Engineer: One isoleucine on a strand of our target, a DUF5655 domain-containing protein from Sphingobacteriaceae, meets the 63-residue minibinder twice: it hydrogen-bonds to a binder strand and packs against a binder helix.

The target is MSWVCPKCERELPKPGQRHYCARVSLDSLFAGRPPELILVFDKILAEVADWDDVLIGTTPNCIVFTRRLTFLVIRPMKKELDIKFYSTVAHPEKPVIKSTAWGKKFENHIRISTLDDIRPGLFAYIRESYGML

The starting binder is MNMRVFQLLYNKKTKKLKVHFTQGKTIIFDKKQMEEMRELLIKKGLSPALTSFLKIVLDLINQ

The predicted pose of the binder on its target:
């Protein structure tokens, strides 16, 4: 059962779930950035949007994908998208550029800028993060 | 004006898209309404994010 925050009206998986409590426009996150970043985001979205129970929302700098908890965070940057996902083991291998222990899990980052940068392995990482809940 | 989106929720079982707008509106779209809204947004040059999301969902529905 979902819950709608009475202050910002975001829909969230659980009552009182921690979130950025304000309404940030999705379009504003890409404003002034290279147009291809939107296409890259769209390709990731097309794969992930069909997964069960996915909520897609915003923070001031990020697009956040939530099942029961956050499993994917996309931050549009000047020239790249920063793709953050989680795991139970470290990922020191390319294309992961940073894999940092945080409690009992790891925070992982991949940065991509073109459609050609999207490889099947990216979705395997995201699917692993999605399944941790 | 109030076509600025801050949250999108697609339900693949019902094939409906729930959209939360920054002005406090929430609208649930079925397939026909998604098609009509996308055409309108393109014609008016509005809300690239919603326009793109509608294309993606319509493509998924038509698979």
């Amino acid at each position: 059962m979902s819950w709608v925050c009475p202050k910002c009206e975001r829909e969230l998986p659980k009552p009182g779930q921690r979130h950025y409590c304000a309404r940030v426009s999705l379009d504003s996150l890409f404003a002034g950035r290279p147009p291809e970043l939107i296409l890259v985001f769209d390709k990731i979205l097309a794969e992930v949007a069909d997964w069960d129970d996915v909520l897609i929302g915003t923070t001031p700098n990020c697009i956040v994908f939530t099942r029961r908890l956050t499993f994917l965070v996309i931050r549009p940057m000047k020239k790249e998208l920063d793709i953050k996902f989680y795991s139970t083991v470290a990922h020191p291998e390319k294309p992961v550029i940073k894999s940092t222990a945080w409690g009992k899990k790891f925070e992982n980052h991949i940065r991509i800028s073109t459609l050609d940068d999207i490889r099947p392995g990216l979705f395997a990482y995201i699917r692993e993060s999605y399944g941790m809940l | 004006m109030n076509m600025r989106v801050f949250q999108l929720l697609y339900n693949k079982k019902t094939k409906k898209l729930k959209v939360h707008f920054t002005q406090g509106k929430t609208i649930i779209f079925d397939k026909k309404q998604m098609e009509e809204m996308r055409e309108l947004l393109i014609k008016k040059g509005l809300s690239p994010a919603l326009t793109s999301f509608l294309k993606i969902v319509l493509d998924l529905i038509n698979q």

Analyst: That is target I56. All structures here are computed, and each outcome is a prediction from a modeled interface, not a measurement. Every step makes two replacements in the incumbent, the best binder so far.

Engineer: What happens with A to K at position 49 and I to V at position 56?

Analyst: Predicted binding is weaker. Binder A49 lies against target L26 and D27, and binder I56 against target D42, L45 and A46. Lysine may crowd the first site, or valine underfill the second, but the variant has no reliable pose.

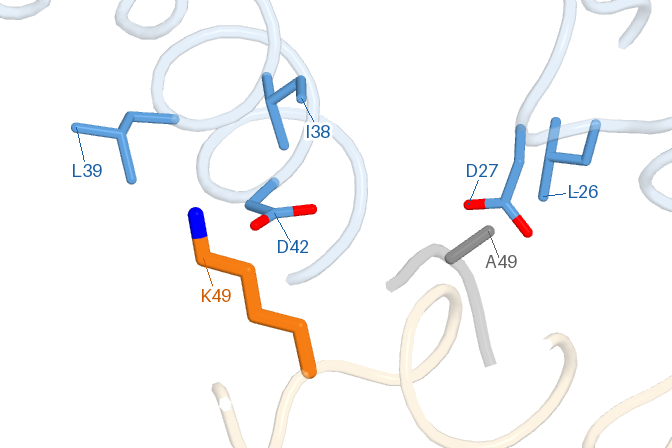
A to K at position 49, overlaid on the earlier pose, with the old side chain gray, the new orange, and target residues including L26 and D27 blue. Only one of the repeated predictions is pictured each time, with dashes for its possible hydrogen bonds; the text follows the consensus of the predictions, so the two can differ.

Engineer: And Y to I at position 10, with G to Q at position 24?

Analyst: That scores below the incumbent. Binder Y10 only grazes target A49, as binder G24 does target E9 and R23. With the new placement uncertain, these contacts don't explain the loss.

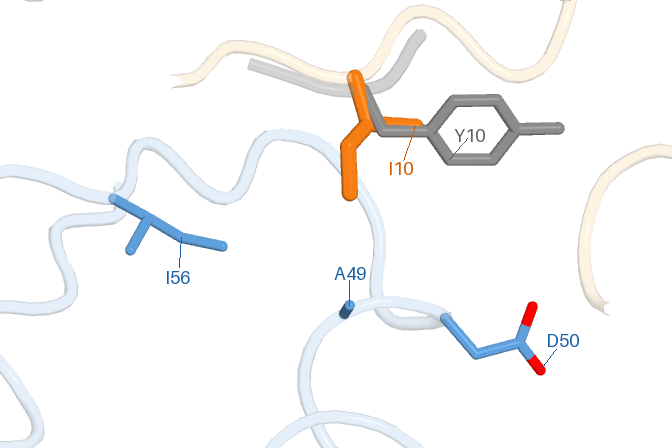
Y to I at position 10, near target A49 and D50.

Engineer: V to N at position 5, plus I to H at position 56?

Analyst: The pair is predicted to impair binding. Binder V5 shares a backbone hydrogen bond with target L26, and binder I56 rests on the target helix. Polar histidine may suit that partly greasy patch poorly, though no dependable pose emerges.

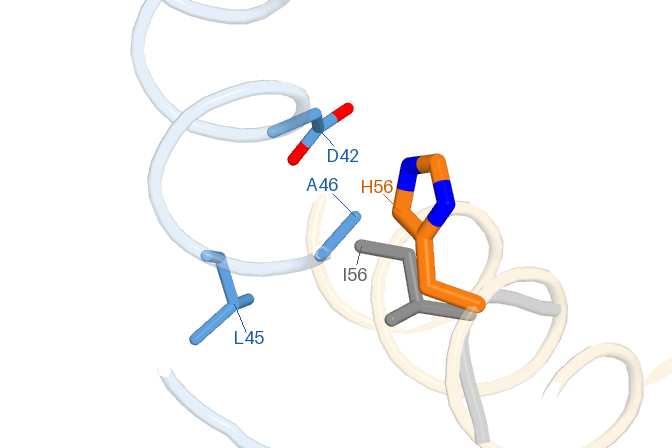
I to H at position 56, overlaid beside target D42, L45 and A46.

Engineer: How about L to M at position 8 and K to L at position 12?

Analyst: It is inferior by the score. Binder L8 pairs its backbone with target I56, while binder K12 contacts target D50 and forms a salt bridge with D52. Leucine cannot supply that charge; the new arrangement is unresolved.

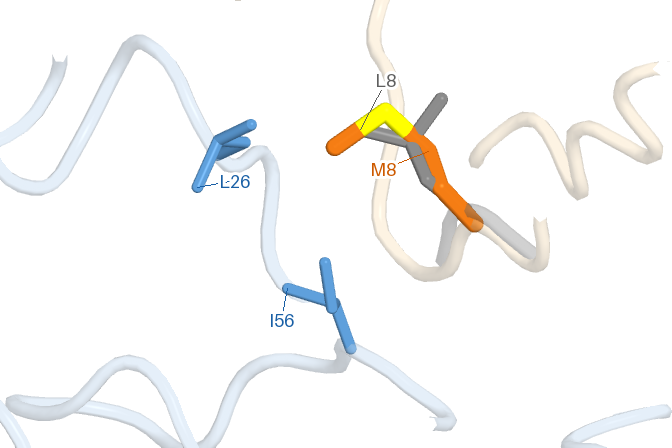
L to M at position 8, near target L26 and I56.

Engineer: F to E at position 21, with F to Y at position 53?

Analyst: This scores below the incumbent. Binder F21 hardly reaches target R23, but binder F53 nestles against target L45 and I56. A hydroxyl there may be unwelcome, or glutamate may disturb the fold; the pose is too uncertain to tell.

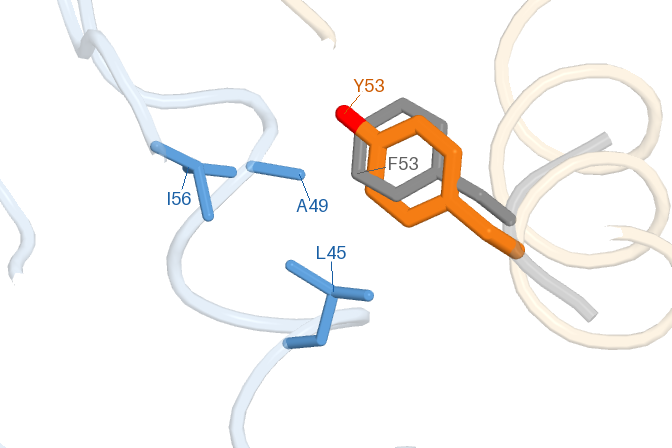
F to Y at position 53, overlaid beside target L45, A49 and I56.

Engineer: What of V to M at position 5 and P to Y at position 48?

Analyst: They are predicted to impair binding. Binder V5 bonds to target L26 through its backbone, and binder P48 just brushes target D27. Both replacements add bulk, but neither can be placed with confidence.

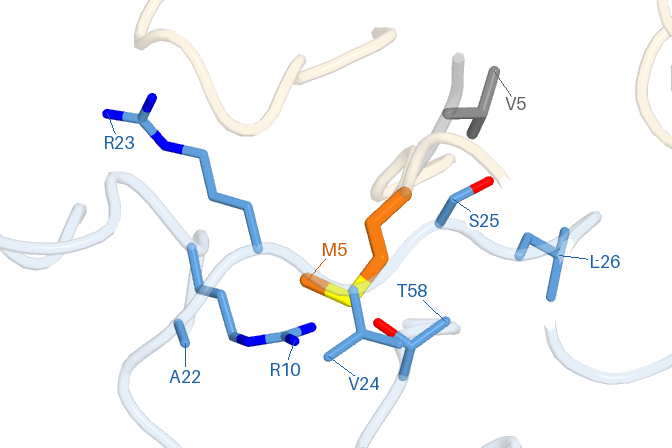
V to M at position 5, overlaid beside target V24, S25 and L26.

Engineer: And V to N at position 5 with P to N at position 48?

Analyst: Predicted binding is again weaker, with no settled pose. Both larger and polar residues lose here, so perhaps valine or proline helps shape the binder near target L26 and D27.

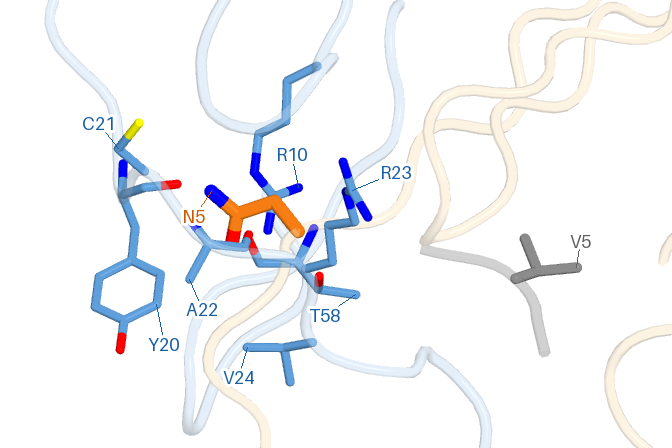
V to N at position 5, overlaid beside target R23, V24 and T58.

Engineer: Q to M at position 7, and S to P at position 52?

Analyst: The step is inferior by the score. Binder Q7 hydrogen-bonds to the backbone of target E11, and binder S52 to target D42. No trustworthy pose results, but both polar groups disappear, and proline may distort the helix.

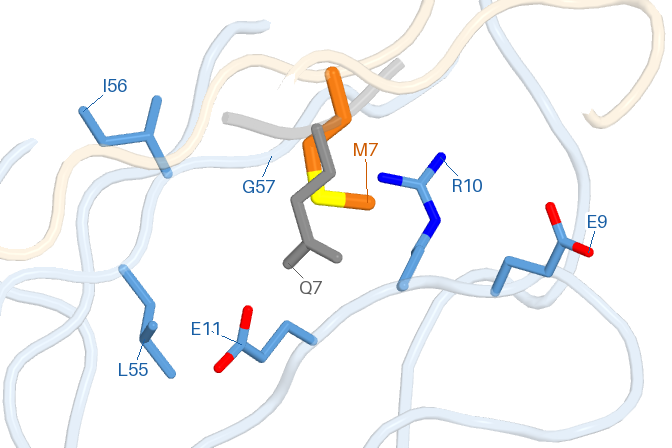
Q to M at position 7, near target R10, E11 and G57.

Engineer: L to P at position 8, with L to M at position 60?

Analyst: That is predicted to impair binding. Binder L60 leans on target D50, and binder L8 bonds to the backbone of target I56. Proline lacks an amide hydrogen and may disrupt strand pairing, although the new geometry is unclear.

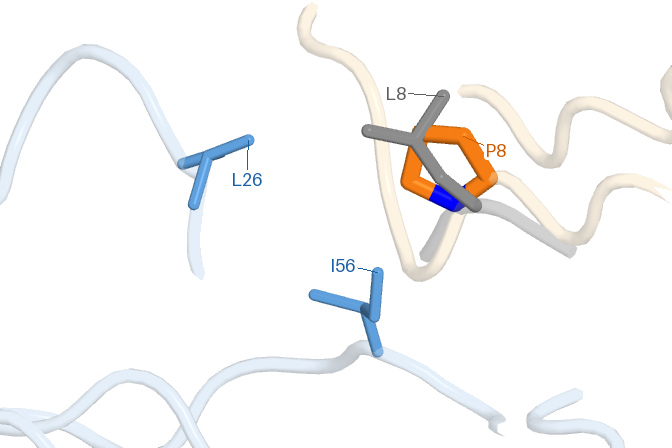
L to P at position 8, overlaid beside target L26 and I56.

Engineer: What about R to E at position 4 and Q to S at position 23?

Analyst: Predicted binding is much stronger, and both replacements enter the incumbent. Binder E4 keeps arginine's contact with target S25 and adds a hydrogen bond to it, despite nearby acidic target D27. Binder V5 now also packs against target L26. Binder position 23 skims target R23 either way, so the contacts point toward position 4, though neither replacement is tested alone.

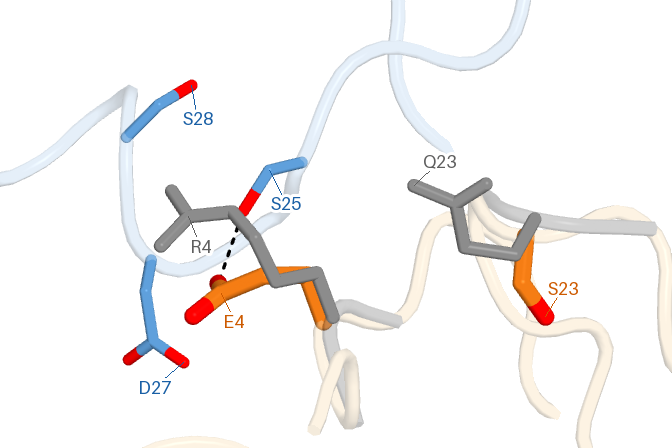
R to E at position 4 and Q to S at position 23, with target S25, D27 and S28.

Engineer: E to W at position 4, plus Q to F at position 7?

Analyst: This scores far below the new incumbent and yields no credible pose. The aromatic rings probably forfeit the hydrogen bonds from binder E4 to target S25 and from binder Q7 to target E11.

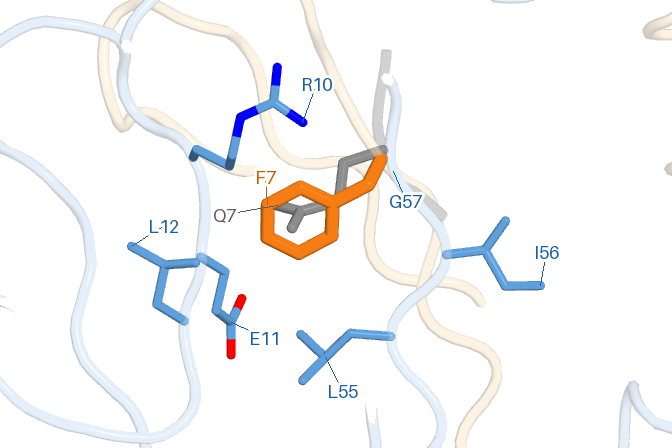
Q to F at position 7, overlaid beside target R10, E11 and L55.

Engineer: K to Y at position 12, with H to N at position 20?

Analyst: Predicted binding is much weaker. Tyrosine lies against target D50, W51 and D52 but loses lysine's hydrogen bond and salt bridge. Asparagine scarcely reaches target E9 and E11, both formerly hydrogen-bonded by histidine. The added packing seems poor compensation.

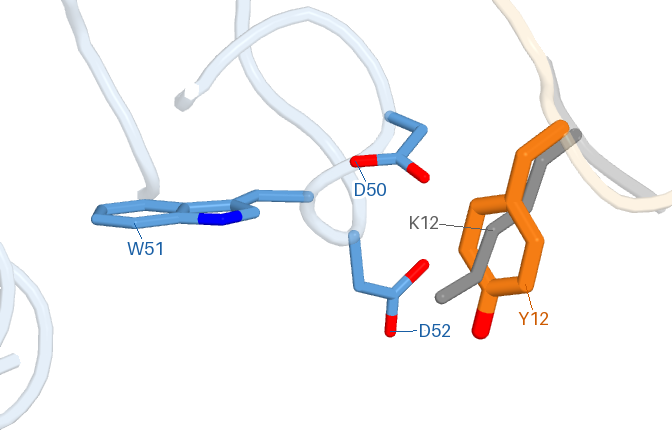
K to Y at position 12, near target D50, W51 and D52.

Engineer: How do F to V at position 6 and I to T at position 56 fare?

Analyst: They are predicted to impair binding greatly. Binder V6 retains the backbone bond with target T58 but loses target E9, while binder T56 keeps target A46 and loses L45. Binder H20 and T22 also lose hydrogen bonds. The smaller side chains probably underfill these surfaces.

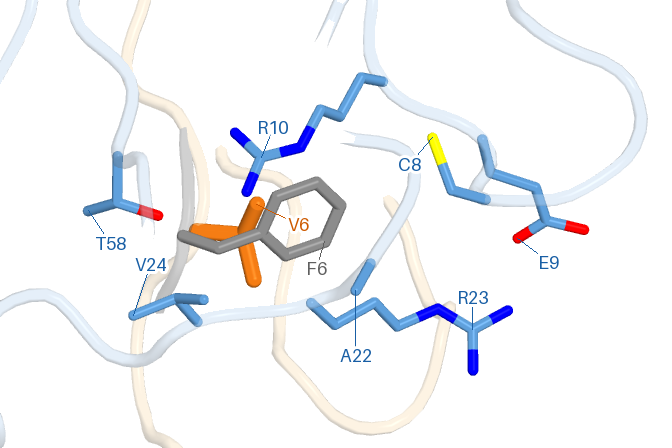
F to V at position 6, near target E9, R10, R23 and T58.

Engineer: K to E at position 12, and S to M at position 52?

Analyst: It is far inferior by the score. Glutamate puts a like charge beside target D52, replacing a salt bridge, and methionine loses serine's bond to target D42 without finding a steady partner. The binder shifts, gaining backbone pairing with target V54 but losing binder A49's hold on target L26 and D27. Repulsion plausibly contributes.

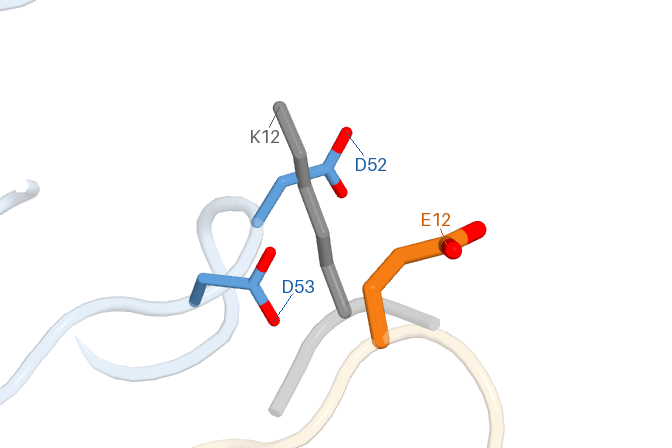
K to E at position 12, near target D52 and D53, with the old binder overlaid on the new pose.

Engineer: Y to A at position 10, with H to D at position 20?

Analyst: Predicted binding is far weaker. In the incumbent, Y10 rests on target D50, and binder H20 bonds to target E9 and E11. Alanine removes the ring and aspartate may repel those glutamates, though the pose is undetermined.

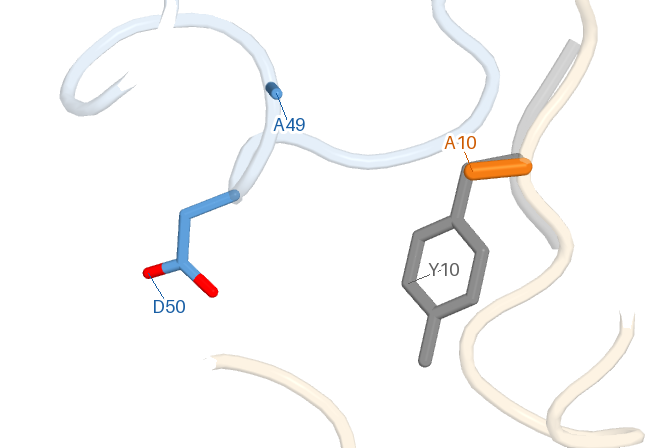
Y to A at position 10, near target A49 and D50.

Engineer: And L to I at position 8 with A to Y at position 49?

Analyst: That scores far below the incumbent. Isoleucine preserves the backbone bond to target I56, and tyrosine extends beyond target L26 and D27 to I38 and F41. Binder V5 loses its packing against target L26, and binder H20 its bond to target E11. These mixed changes don't readily explain so large a drop.

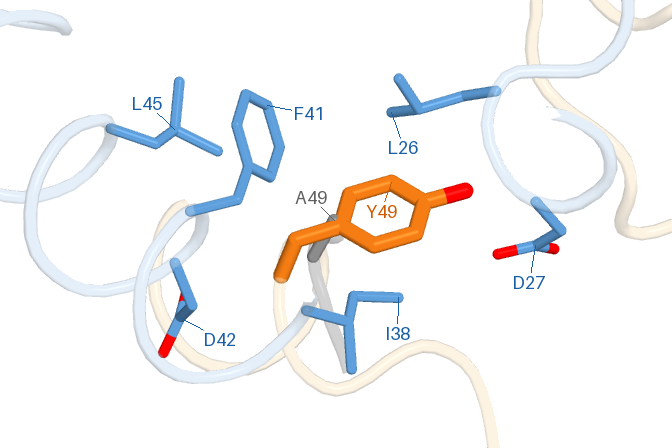
A to Y at position 49, near target L26, D27, I38 and F41, with the old binder overlaid on the new pose.

Engineer: L to K at position 9, plus S to R at position 52?

Analyst: The pair is predicted to improve binding, and both are carried forward. Like leucine, binder K9 touches target L55, but it also reaches target D53 and forms a salt bridge with target E11. Binder R52 exchanges serine's hydrogen bond for a salt bridge with target D42 and lies against target I38. Binder H20 loses its bond to target E11, but long, positive side chains appear to suit these acids with greasy neighbors. Neither gets sole credit.

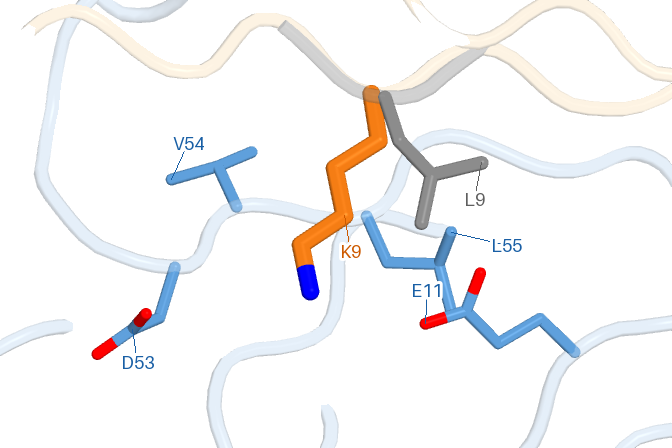
L to K at position 9, near target E11, D53 and L55.

Engineer: V to Q at position 5, with L to V at position 8?

Analyst: Predicted binding is much weaker. Binder V5 and L8 make backbone bonds to target L26 and I56, respectively, and V5 adds packing. Their side chains may help position those bonds, but no convincing pose is available to check.

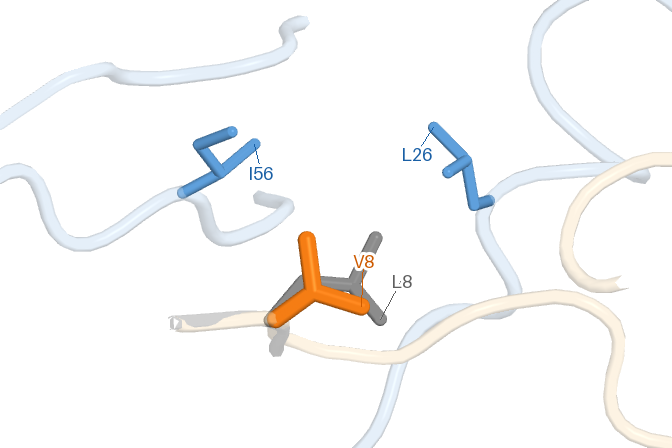
L to V at position 8, overlaid beside target L26 and I56.

Engineer: Which design is best overall?

Analyst: The incumbent carrying E4, K9, S23 and R52 scores far above the start and has a confidently predicted interface.

Its sequence is MNMEVFQLKYNKKTKKLKVHFTSGKTIIFDKKQMEEMRELLIKKGLSPALTRFLKIVLDLINQ

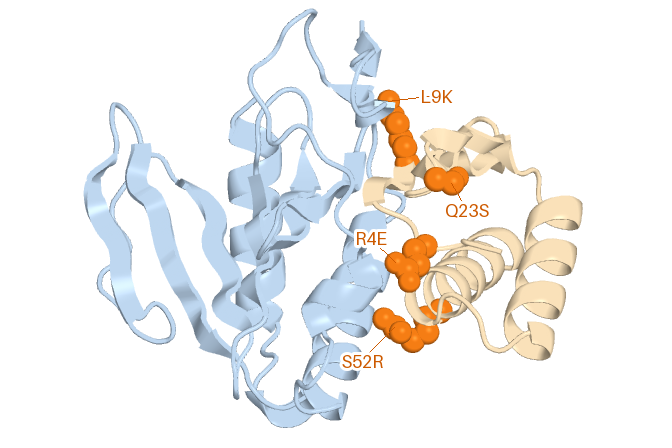
The final complex, with the target pale blue, the binder pale orange, and side chains that differ from the start as orange spheres.

Engineer: What does this target want from a binder?

Analyst: The predictions favor backbone pairing from binder V5, F6 and L8 to target L26, T58 and I56, with hydrophobic binder F53 and I56 covering target L45. Around these, they favor positive side chains at binder positions 9 and 18 for target E11, at 12 for target D50 or D52, and at 52 for target D42. They also favor hydrogen-bonding groups at binder positions 4, 7 and 20, facing target S25, E11 and E9, and a small residue at binder position 49.

Because replacements come in pairs, individual cautions are tentative. The predictions lean against acids at binder positions 12 and 20, smaller residues at 6 and 56, proline in the contacting strand or at 52, and replacing V5 or L8, even with similar side chains.